Substitutions in a minibinder against bacterial dihydrofolate reductase

This site on bacterial dihydrofolate reductase posed a problem of mixed chemistry. Loops bearing alanine, glycine and proline offered backbone groups and small nonpolar surfaces, while larger hydrophobic side chains lay among charged ones, which are costly to bury without a partner. All structures and binding outcomes described here were predicted by computation, and none was measured.

Target sequence: MPEIVAIAAVARNGVIGAGGAIPWHVPGDLPRFKRLTKGHVLIMGRKTYESIGRPLPGRSTIVITRNPAWGADGVEVVGSVDRAITRAQQIDPDGPVFIAGGGDIYRAALVRTDRLEITEVDLAPRGDATFPAIDADQWVQTGRDDDHDGFAWVSYTRRV

Starting binder, 63 residues: MTVEEKLVEIIKKEIKKGNNIIDPIFELFLKEHPEYSGKEISKKVYLIAVKIFNKIYIDKYLN

Co-folded model of the target and the binder:
């Protein structure tokens, strides 16, 4: 089973987005996203994909939607998180496999997620999507890089 | 100019100044374009602004 990693930028108030897009820019965070995900399978919901607007180079992109008529060049389309993970395992059995949002997808995938790679952003913006609560009974912080102004990169693994 | 063109102009200008958060940029936009300050229209225009803002950074950094 490949490792399943949720990667997200999360504000103090839990917000991850507005209308499928991110209402801030954290210096270095998009290069970090590219570095961590390049060469791997990337799973996301339709709204997140449409905010990016194209398949990101060097990643095998799987888009989750219940709409069987929805499609886009260069991506695979599945109807559920479980089908996305099954397909990702076929594409890259060694992993890791990245979950890139949005909020409904993070929540649906959380029971299957092994590691969280979180950008904690010191903001409380408007938004309509949130990251699920990171329950300390289920998640152990395994790393924190907070030598940055206004944000930190934080890693979590699931308690076994 | 379309609302999108007006947004692109101010968003690019404010990004050059180092503004990395759309909310203060959008408040400046509403001051310059008070025709969009109505409660319902400003909600719609805000989501357009966030999309434009985010796309500029995606296009710059995610090749």
């Amino acid at each position: 089973m490949p490792e399943i990693v949720a990667i997200a930028a999360v504000a103090r108030n839990g917000v991850i987005g507005a209308g499928g897009a991110i209402p801030w820019h954290v210096p270095g965070d998009l290069p970090r996203f590219k570095r961590l995900t390049k060469g791997h399978v990337l799973i996301m919901g339709r709204k997140t994909y449409e905010s990016i607007g194209r398949p990101l180079p060097g990643r095998s992109t799987i888009v989750i939607t219940r709409n069987p008529a929805w499609g886009a060049d260069g991506v695979e389309v599945v109807g559920s998180v479980d089908r996305a993970i099954t397909r990702a395992q076929q594409i890259d059995p060694d992993g890791p496999v990245f979950i890139a949002g949005g909020g409904d997808i993070y929540r649906a995938a959380l029971v299957r997620t092994d590691r969280l790679e979180i950008t904690e952003v010191d903001l409380a913006p408007r938004g309509d999507a949130t990251f699920p609560a990171i329950d300390a009974d289920q998640w152990v912080q395994t790393g924190r890089d907070d030598d940055h102004d206004g944000f930190a990169w934080v890693s979590y693994t699931r308690r076994v | 100019m379309t609302v999108e063109e007006k947004l692109v102009e101010i968003i690019k200008k404010e990004i050059k100044k180092g503004n990395n958060i759309i909310d203060p940029i959008f408040e400046l936009f509403l001051k310059e374009h008070p025709e969009y300050s109505g409660k319902e229209i400003s909600k719609k225009v805000y989501l357009i602004a966030v999309k434009i803002f985010n796309k500029i950074y995606i296009d710059k950094y995610l090749n």

The binder's third helix and tail ran along the target from Ala18 and Ala21, past His25, to Leu30, Phe33 and Ile52. Binder Asn20 and Ile22 made backbone hydrogen bonds with target His25 and Pro23, and binder Glu27 and Asp59 formed salt bridges with target Arg126 and Arg54, respectively. Each mutant was made from the best binder so far, called the baseline.

Mutant 1. L47R replaced a third-helix leucine that rested against target Ala18. The mutant was inferior by the score, and no reliable bound arrangement emerged. A long, charged side chain probably suited this small nonpolar surface poorly.

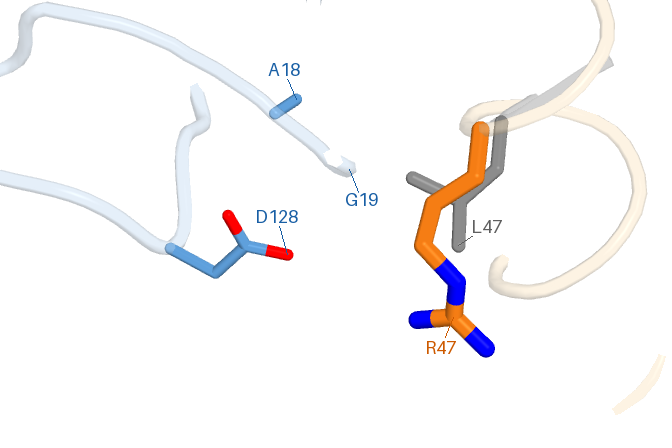
L47R near target Ala18, Gly19 and Asp128, with the old side chain in gray, the new one in orange and target residues in blue. The close-ups each come from a single predicted structure, whose polar contacts are dashed; a bond that most other predictions lack is treated as absent in the text.

Mutant 2. E27Q neutralized the second-helix partner of target Arg126, and V50G removed a side chain lying across target Ala18, Ala21 and Pro23. The pair was predicted to destabilize the complex. The binder's placement became uncertain, and lost charge pairing, lost packing or the flexibility of glycine in a helix could each have contributed.

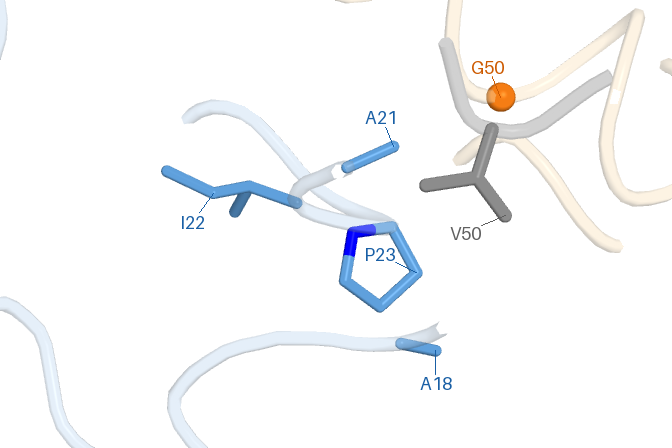
V50G beside target Ala18, Ala21, Ile22 and Pro23.

Mutant 3. Y46Q, F53V and N63I were made together. Tyr46 had leaned on target Arg126, Phe53 had covered target Pro23, Trp24 and His25, and the terminal Asn63 had grazed target Lys34, Arg54 and Pro57. The set was computed to be strongly unfavorable and gave no dependable pose. Losing both aromatic rings was a plausible cause, though neither loss was isolated.

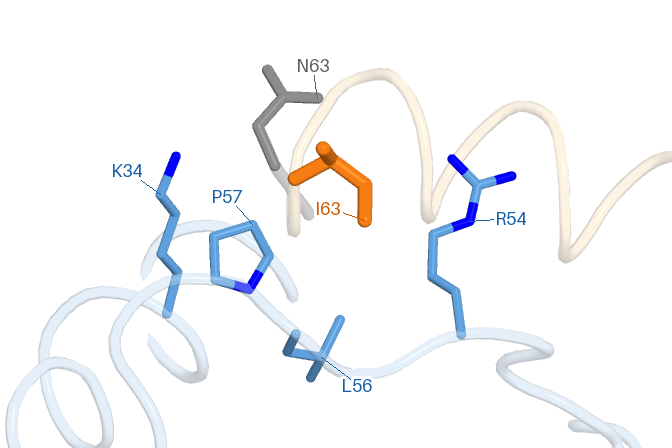
N63I with target Lys34, Arg54, Leu56 and Pro57.

Mutant 4. Y46L, I58N and N63Q altered the tyrosine on target Arg126, the isoleucine on target Ile52 and the loosely engaged terminus. By the score, this mutant was inferior to the baseline. Its docking was unresolved, so a mismatch between polar Asn58 and its hydrophobic neighbor remained only one possible explanation.

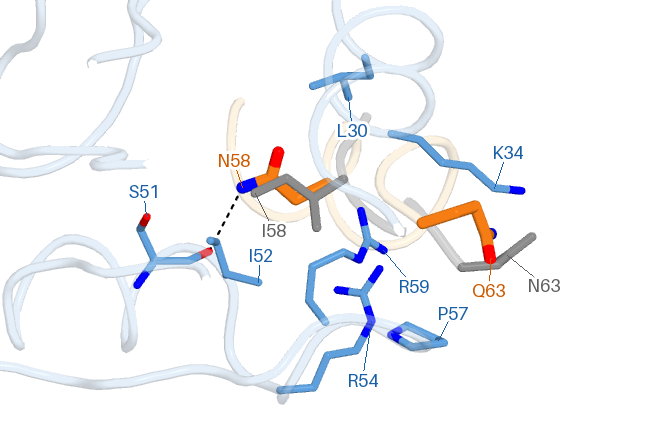
I58N and N63Q among target Leu30, Lys34, Ile52 and Arg54.

Mutant 5. Y57W exchanged the third-helix tyrosine that lay against target His25. This substitution was predicted to stabilize the complex greatly, and the mutant became the baseline. Trp57 met the same histidine, which suggested that the broader indole ring covered an existing partner more effectively.

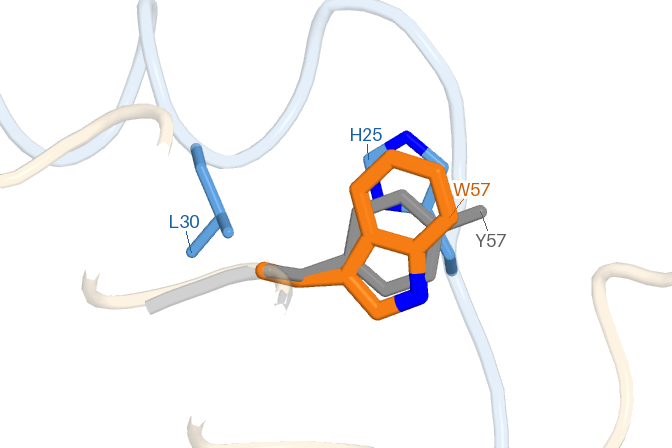
Y57W next to target His25 and Leu30.

Mutant 6. I58M changed the branched third-helix residue touching target Ile52. The result was far inferior by the score. Met58 kept that contact and reached target Leu30, but binder Asp23 lost a salt bridge to target Arg126, and binder Asn54 lost a hydrogen bond to the backbone of target Ile22. The longer side chain may have shifted the binder at the expense of distant contacts.

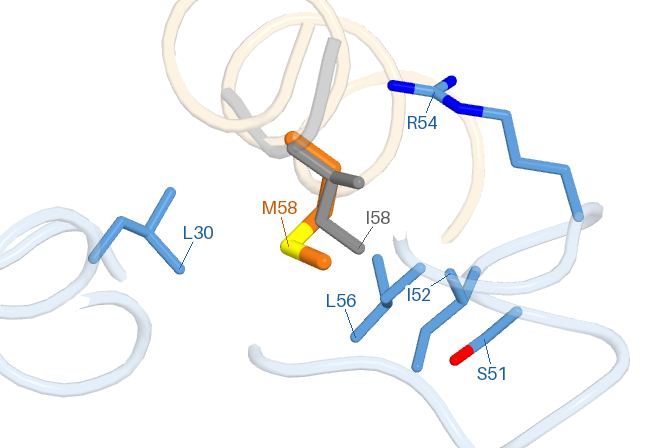
I58M amid target Leu30, Ser51, Ile52 and Leu56.

Mutant 7. L47G removed the side chain resting on target Ala18 and was computed to be unfavorable. Gly47 made no lasting contact, and the hydrogen bond from binder Asn54 to target Ile22 disappeared. Taken with L47R, this suggested that the position benefited from nonpolar bulk.

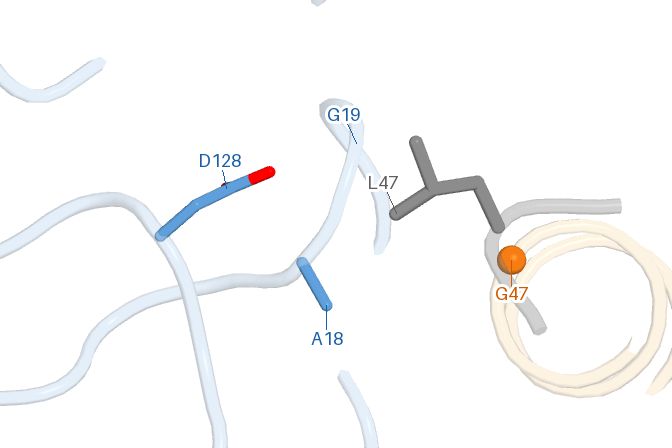
L47G near target Ala18, Gly19 and Asp128.

Mutant 8. Y46Q and L47Q put amides in place of the residues on target Arg126 and Ala18, while L62V shortened a tail leucine nestled among target Leu30, Phe33, Lys34 and Leu56. Severe destabilization was predicted, with no credible bound structure. Packing had probably weakened at both ends of the interface, although the individual costs could not be separated.

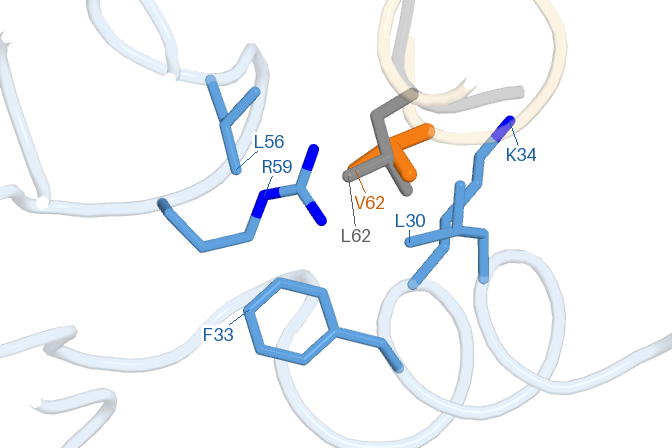
L62V with target Leu30, Phe33, Lys34 and Leu56.

Mutant 9. D23E lengthened the second-helix aspartate bonded to target Arg126, L47F enlarged the residue on target Ala18, and F53M replaced the ring spanning target Pro23, Trp24 and His25. The combination was computed to be highly unfavorable. Glu23 kept its bonds and added target Pro125, and Phe47 added target Gly19 and Asp128. However, Met53 no longer reached His25 and binder Asn54 lost its hydrogen bond, losses that may have outweighed the gains.

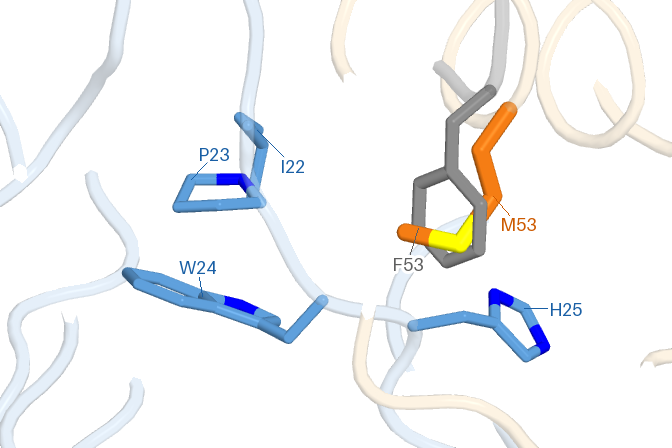
F53M alongside target Ile22, Pro23, Trp24 and His25.

Mutant 10. N20S and I21D changed loop residues contacting target His25 and Leu123, respectively, and W57L replaced the indole on His25. The mutant proved far inferior by the score and could not be placed with confidence. A cost for removing the indole would agree with mutant 5, but a carboxylate beside Leu123 might also have mattered.

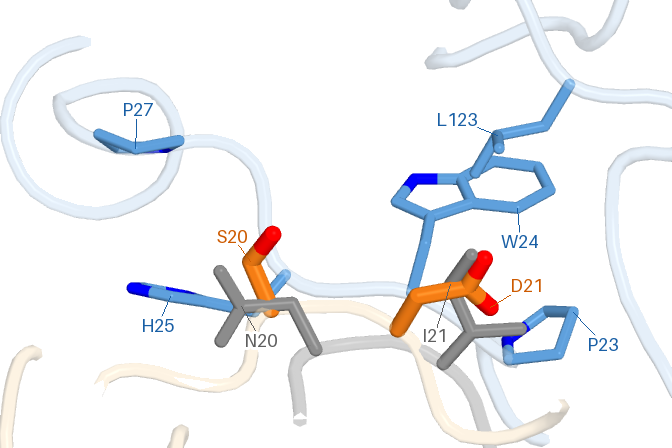
N20S and I21D near target Pro23, His25, Pro27 and Leu123.

Mutant 11. I22D introduced a charge where the binder's second helix met target Pro23 through both side chain and backbone. It was predicted to destabilize the complex markedly. Asp22 instead engaged target Pro125 and Arg126, forming a salt bridge with the latter. Binder Asn20 lost its backbone pairing with target His25, and binder Ile21 left target Leu123. The carboxylate appeared to have pulled this segment out of register.

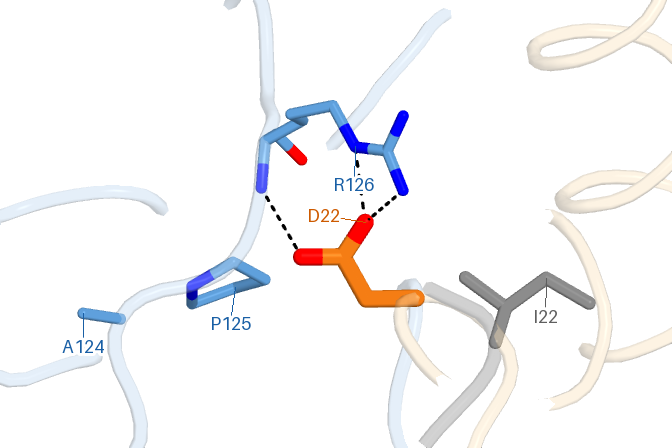
I22D with target Ala124, Pro125 and Arg126, the old binder superimposed on the new pose.

Mutant 12. K51R replaced a third-helix lysine touching target Ser51. N54S shortened the asparagine that contacted target Ala21 and Ile22 and hydrogen-bonded to the latter's backbone. The pair was superior by the score and joined Y57W in the baseline. Arg51 only brushed target Ala21, Glu50 and Ser51, and Ser54 retained just Ala21, so the contacts did not explain the gain.

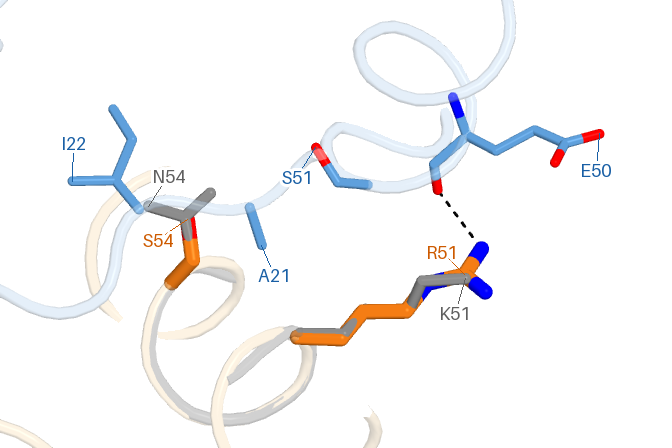
N54S and K51R beside target Ala21, Ile22, Glu50 and Ser51.

Mutant 13. I41T altered a third-helix residue with no persistent target contact. The score was essentially unchanged, and the substitution was not kept. Thr41 also stayed clear of the target, which probably accounted for the tolerance.

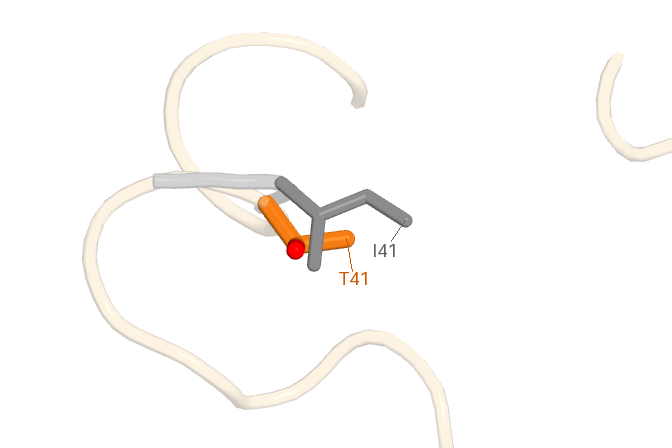
I41T, with no target residue near enough to be drawn.

Mutant 14. S54R put a long cationic side chain in place of the serine on target Ala21. The change was computed to be unfavorable, even though the arginine extended to target Ile22 and Leu30 as well. Crowding a charged group into these nonpolar surroundings may have cost more than the added contact returned.

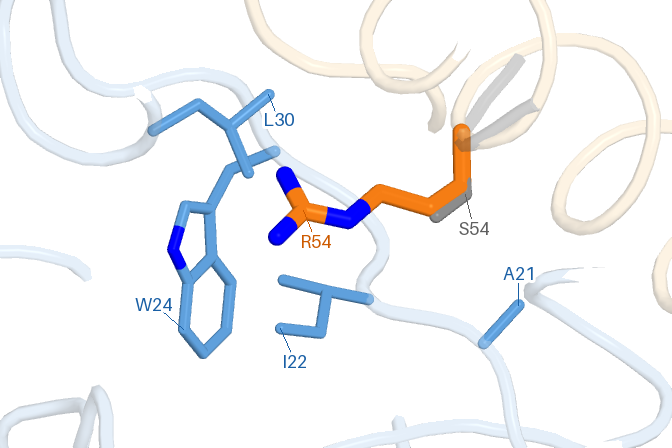
S54R among target Ala21, Ile22, Trp24 and Leu30.

Mutant 15. I22M replaced the binder isoleucine lying on target Pro23. Predicted stability stayed about level, and the baseline was retained. Met22 preserved both the packing and the backbone hydrogen bond, although binder Leu62 lost a backbone bond to target Arg54. Set against I22D, this implied that nonpolar character mattered more here than exact shape.

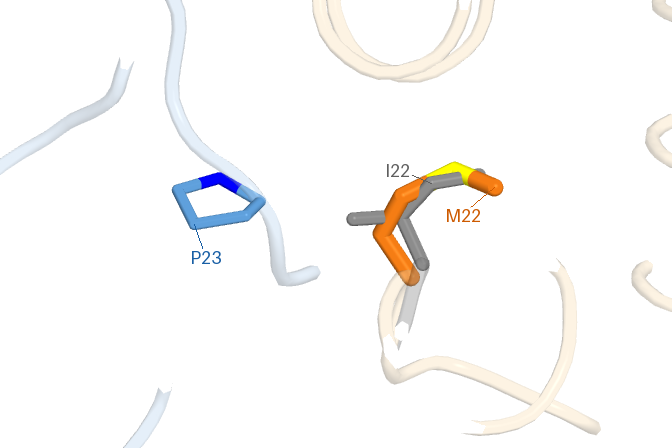
I22M against target Pro23.

Mutant 16. R51E reversed a charge lightly touching target Ala21, Glu50 and Ser51, and I58Y enlarged the residue on target Ile52. Together they were predicted to destabilize the complex substantially. Glu51 remained peripheral, while Tyr58 added target Leu30, Ser51 and a backbone hydrogen bond to target Arg54. Binder Ser54 and Lys55 came away from target Ala21 and Ile52. The ring may have wedged the helix outward, though repulsion from Glu50 was also possible.

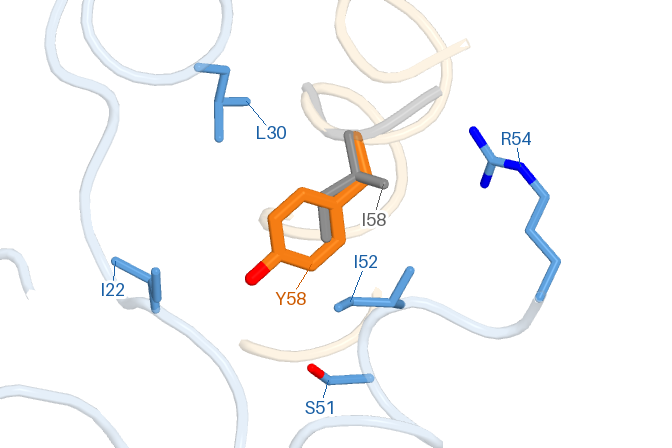
I58Y amid target Ile22, Leu30, Ser51, Ile52 and Arg54.

Mutant 17. V50L, F53L and L62V reshaped the residues that sat, respectively, on target Ala18, Ala21 and Pro23, on target Pro23 through His25, and in the patch around target Phe33. By the score the mutant was greatly inferior, and no trustworthy pose was found. Because every replacement was nonpolar, size or shape probably mattered in at least one of these positions.

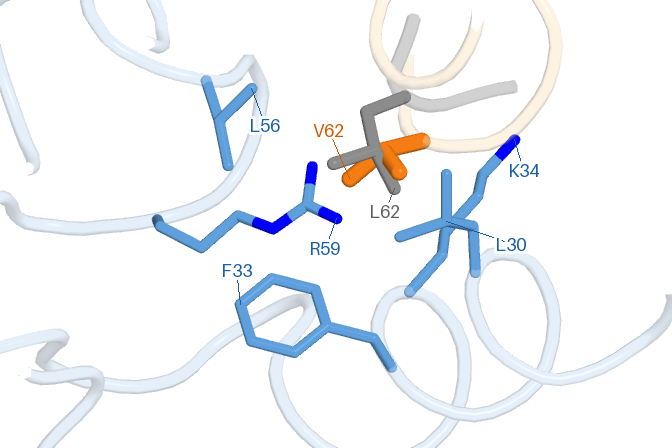
L62V near target Leu30, Phe33, Lys34 and Leu56.

Mutant 18. I21V trimmed the loop residue on target Leu123, L28K charged a second-helix position without lasting target contact, and L47I moved the branch point of the residue on target Ala18. The set was computed to be favorable and was carried into the baseline. Val21 kept its partner, Lys28 remained unengaged, Ile47 added target Gly19, and binder Arg51 settled onto target Ala21. A closer fit to that loop may have helped, but no single substitution could be credited.

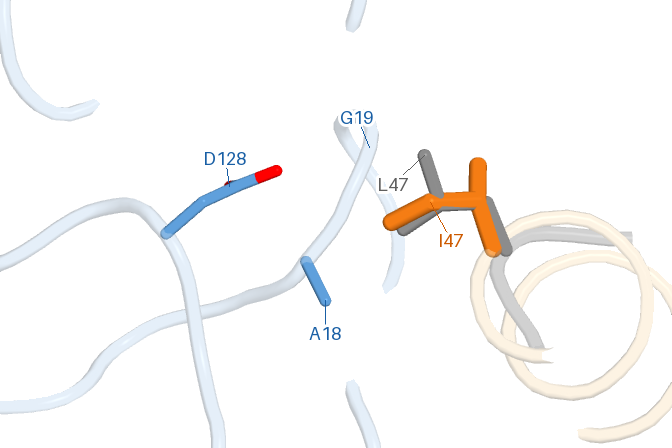
L47I beside target Ala18, Gly19 and Asp128.

Mutant 19. N20D changed the loop residue paired with target His25, F26A removed a second-helix ring that skimmed target Arg126, and I47K replaced the residue on target Ala18 and Gly19. The mutant was predicted to destabilize the complex and was set aside. Asp20 kept its contacts, Ala26 made no steady ones, and Lys47 traded Ala18 for a salt bridge with target Asp128. That bridge and a new hydrogen bond from binder Tyr46 apparently did not offset the losses, which included the salt bridge between binder Glu27 and target Arg126.

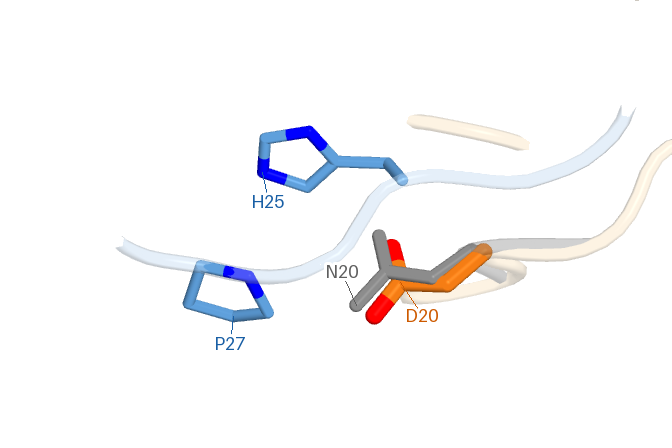
N20D next to target His25 and Pro27.

The best design overall was mutant 18, which carried I21V, L28K, L47I, K51R, N54S and Y57W. It was far superior to the starting binder by the score, and its interface was predicted with confidence.

Final binder sequence: MTVEEKLVEIIKKEIKKGNNVIDPIFEKFLKEHPEYSGKEISKKVYIIAVRIFSKIWIDKYLN

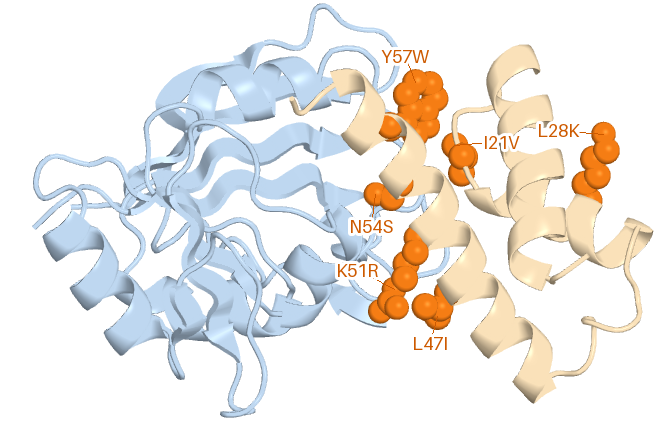
The whole final complex, with the target in pale blue, the binder in pale orange and side chains that differ from the start as orange spheres.

The predictions favored aromatic coverage of target Pro23 through His25, supplied by binder Phe53, Trp57 and Tyr61, with tryptophan at 57 the only gain traced to a single substitution. They also favored nonpolar side chains at binder positions 22 (isoleucine or methionine, on target Pro23) and 47 (isoleucine or leucine, on target Ala18), and isoleucine at 58 against target Ile52. Binder Tyr46, Val50, Phe53 and Leu62 appeared worth preserving, and a small residue suited position 54, although this evidence came mostly from combined substitutions. Around that core, the best design kept backbone pairing through binder Asn20 and Ile22, and acidic residues facing target Arg126 and Arg54.

The predictions disfavored aspartate at binder position 22, glycine or a positive charge at 47, arginine at 54 and longer side chains at 58. New contacts alone were a poor guide, because several mutants gained a salt bridge or extra packing, gave up established contacts elsewhere and were computed to be unfavorable.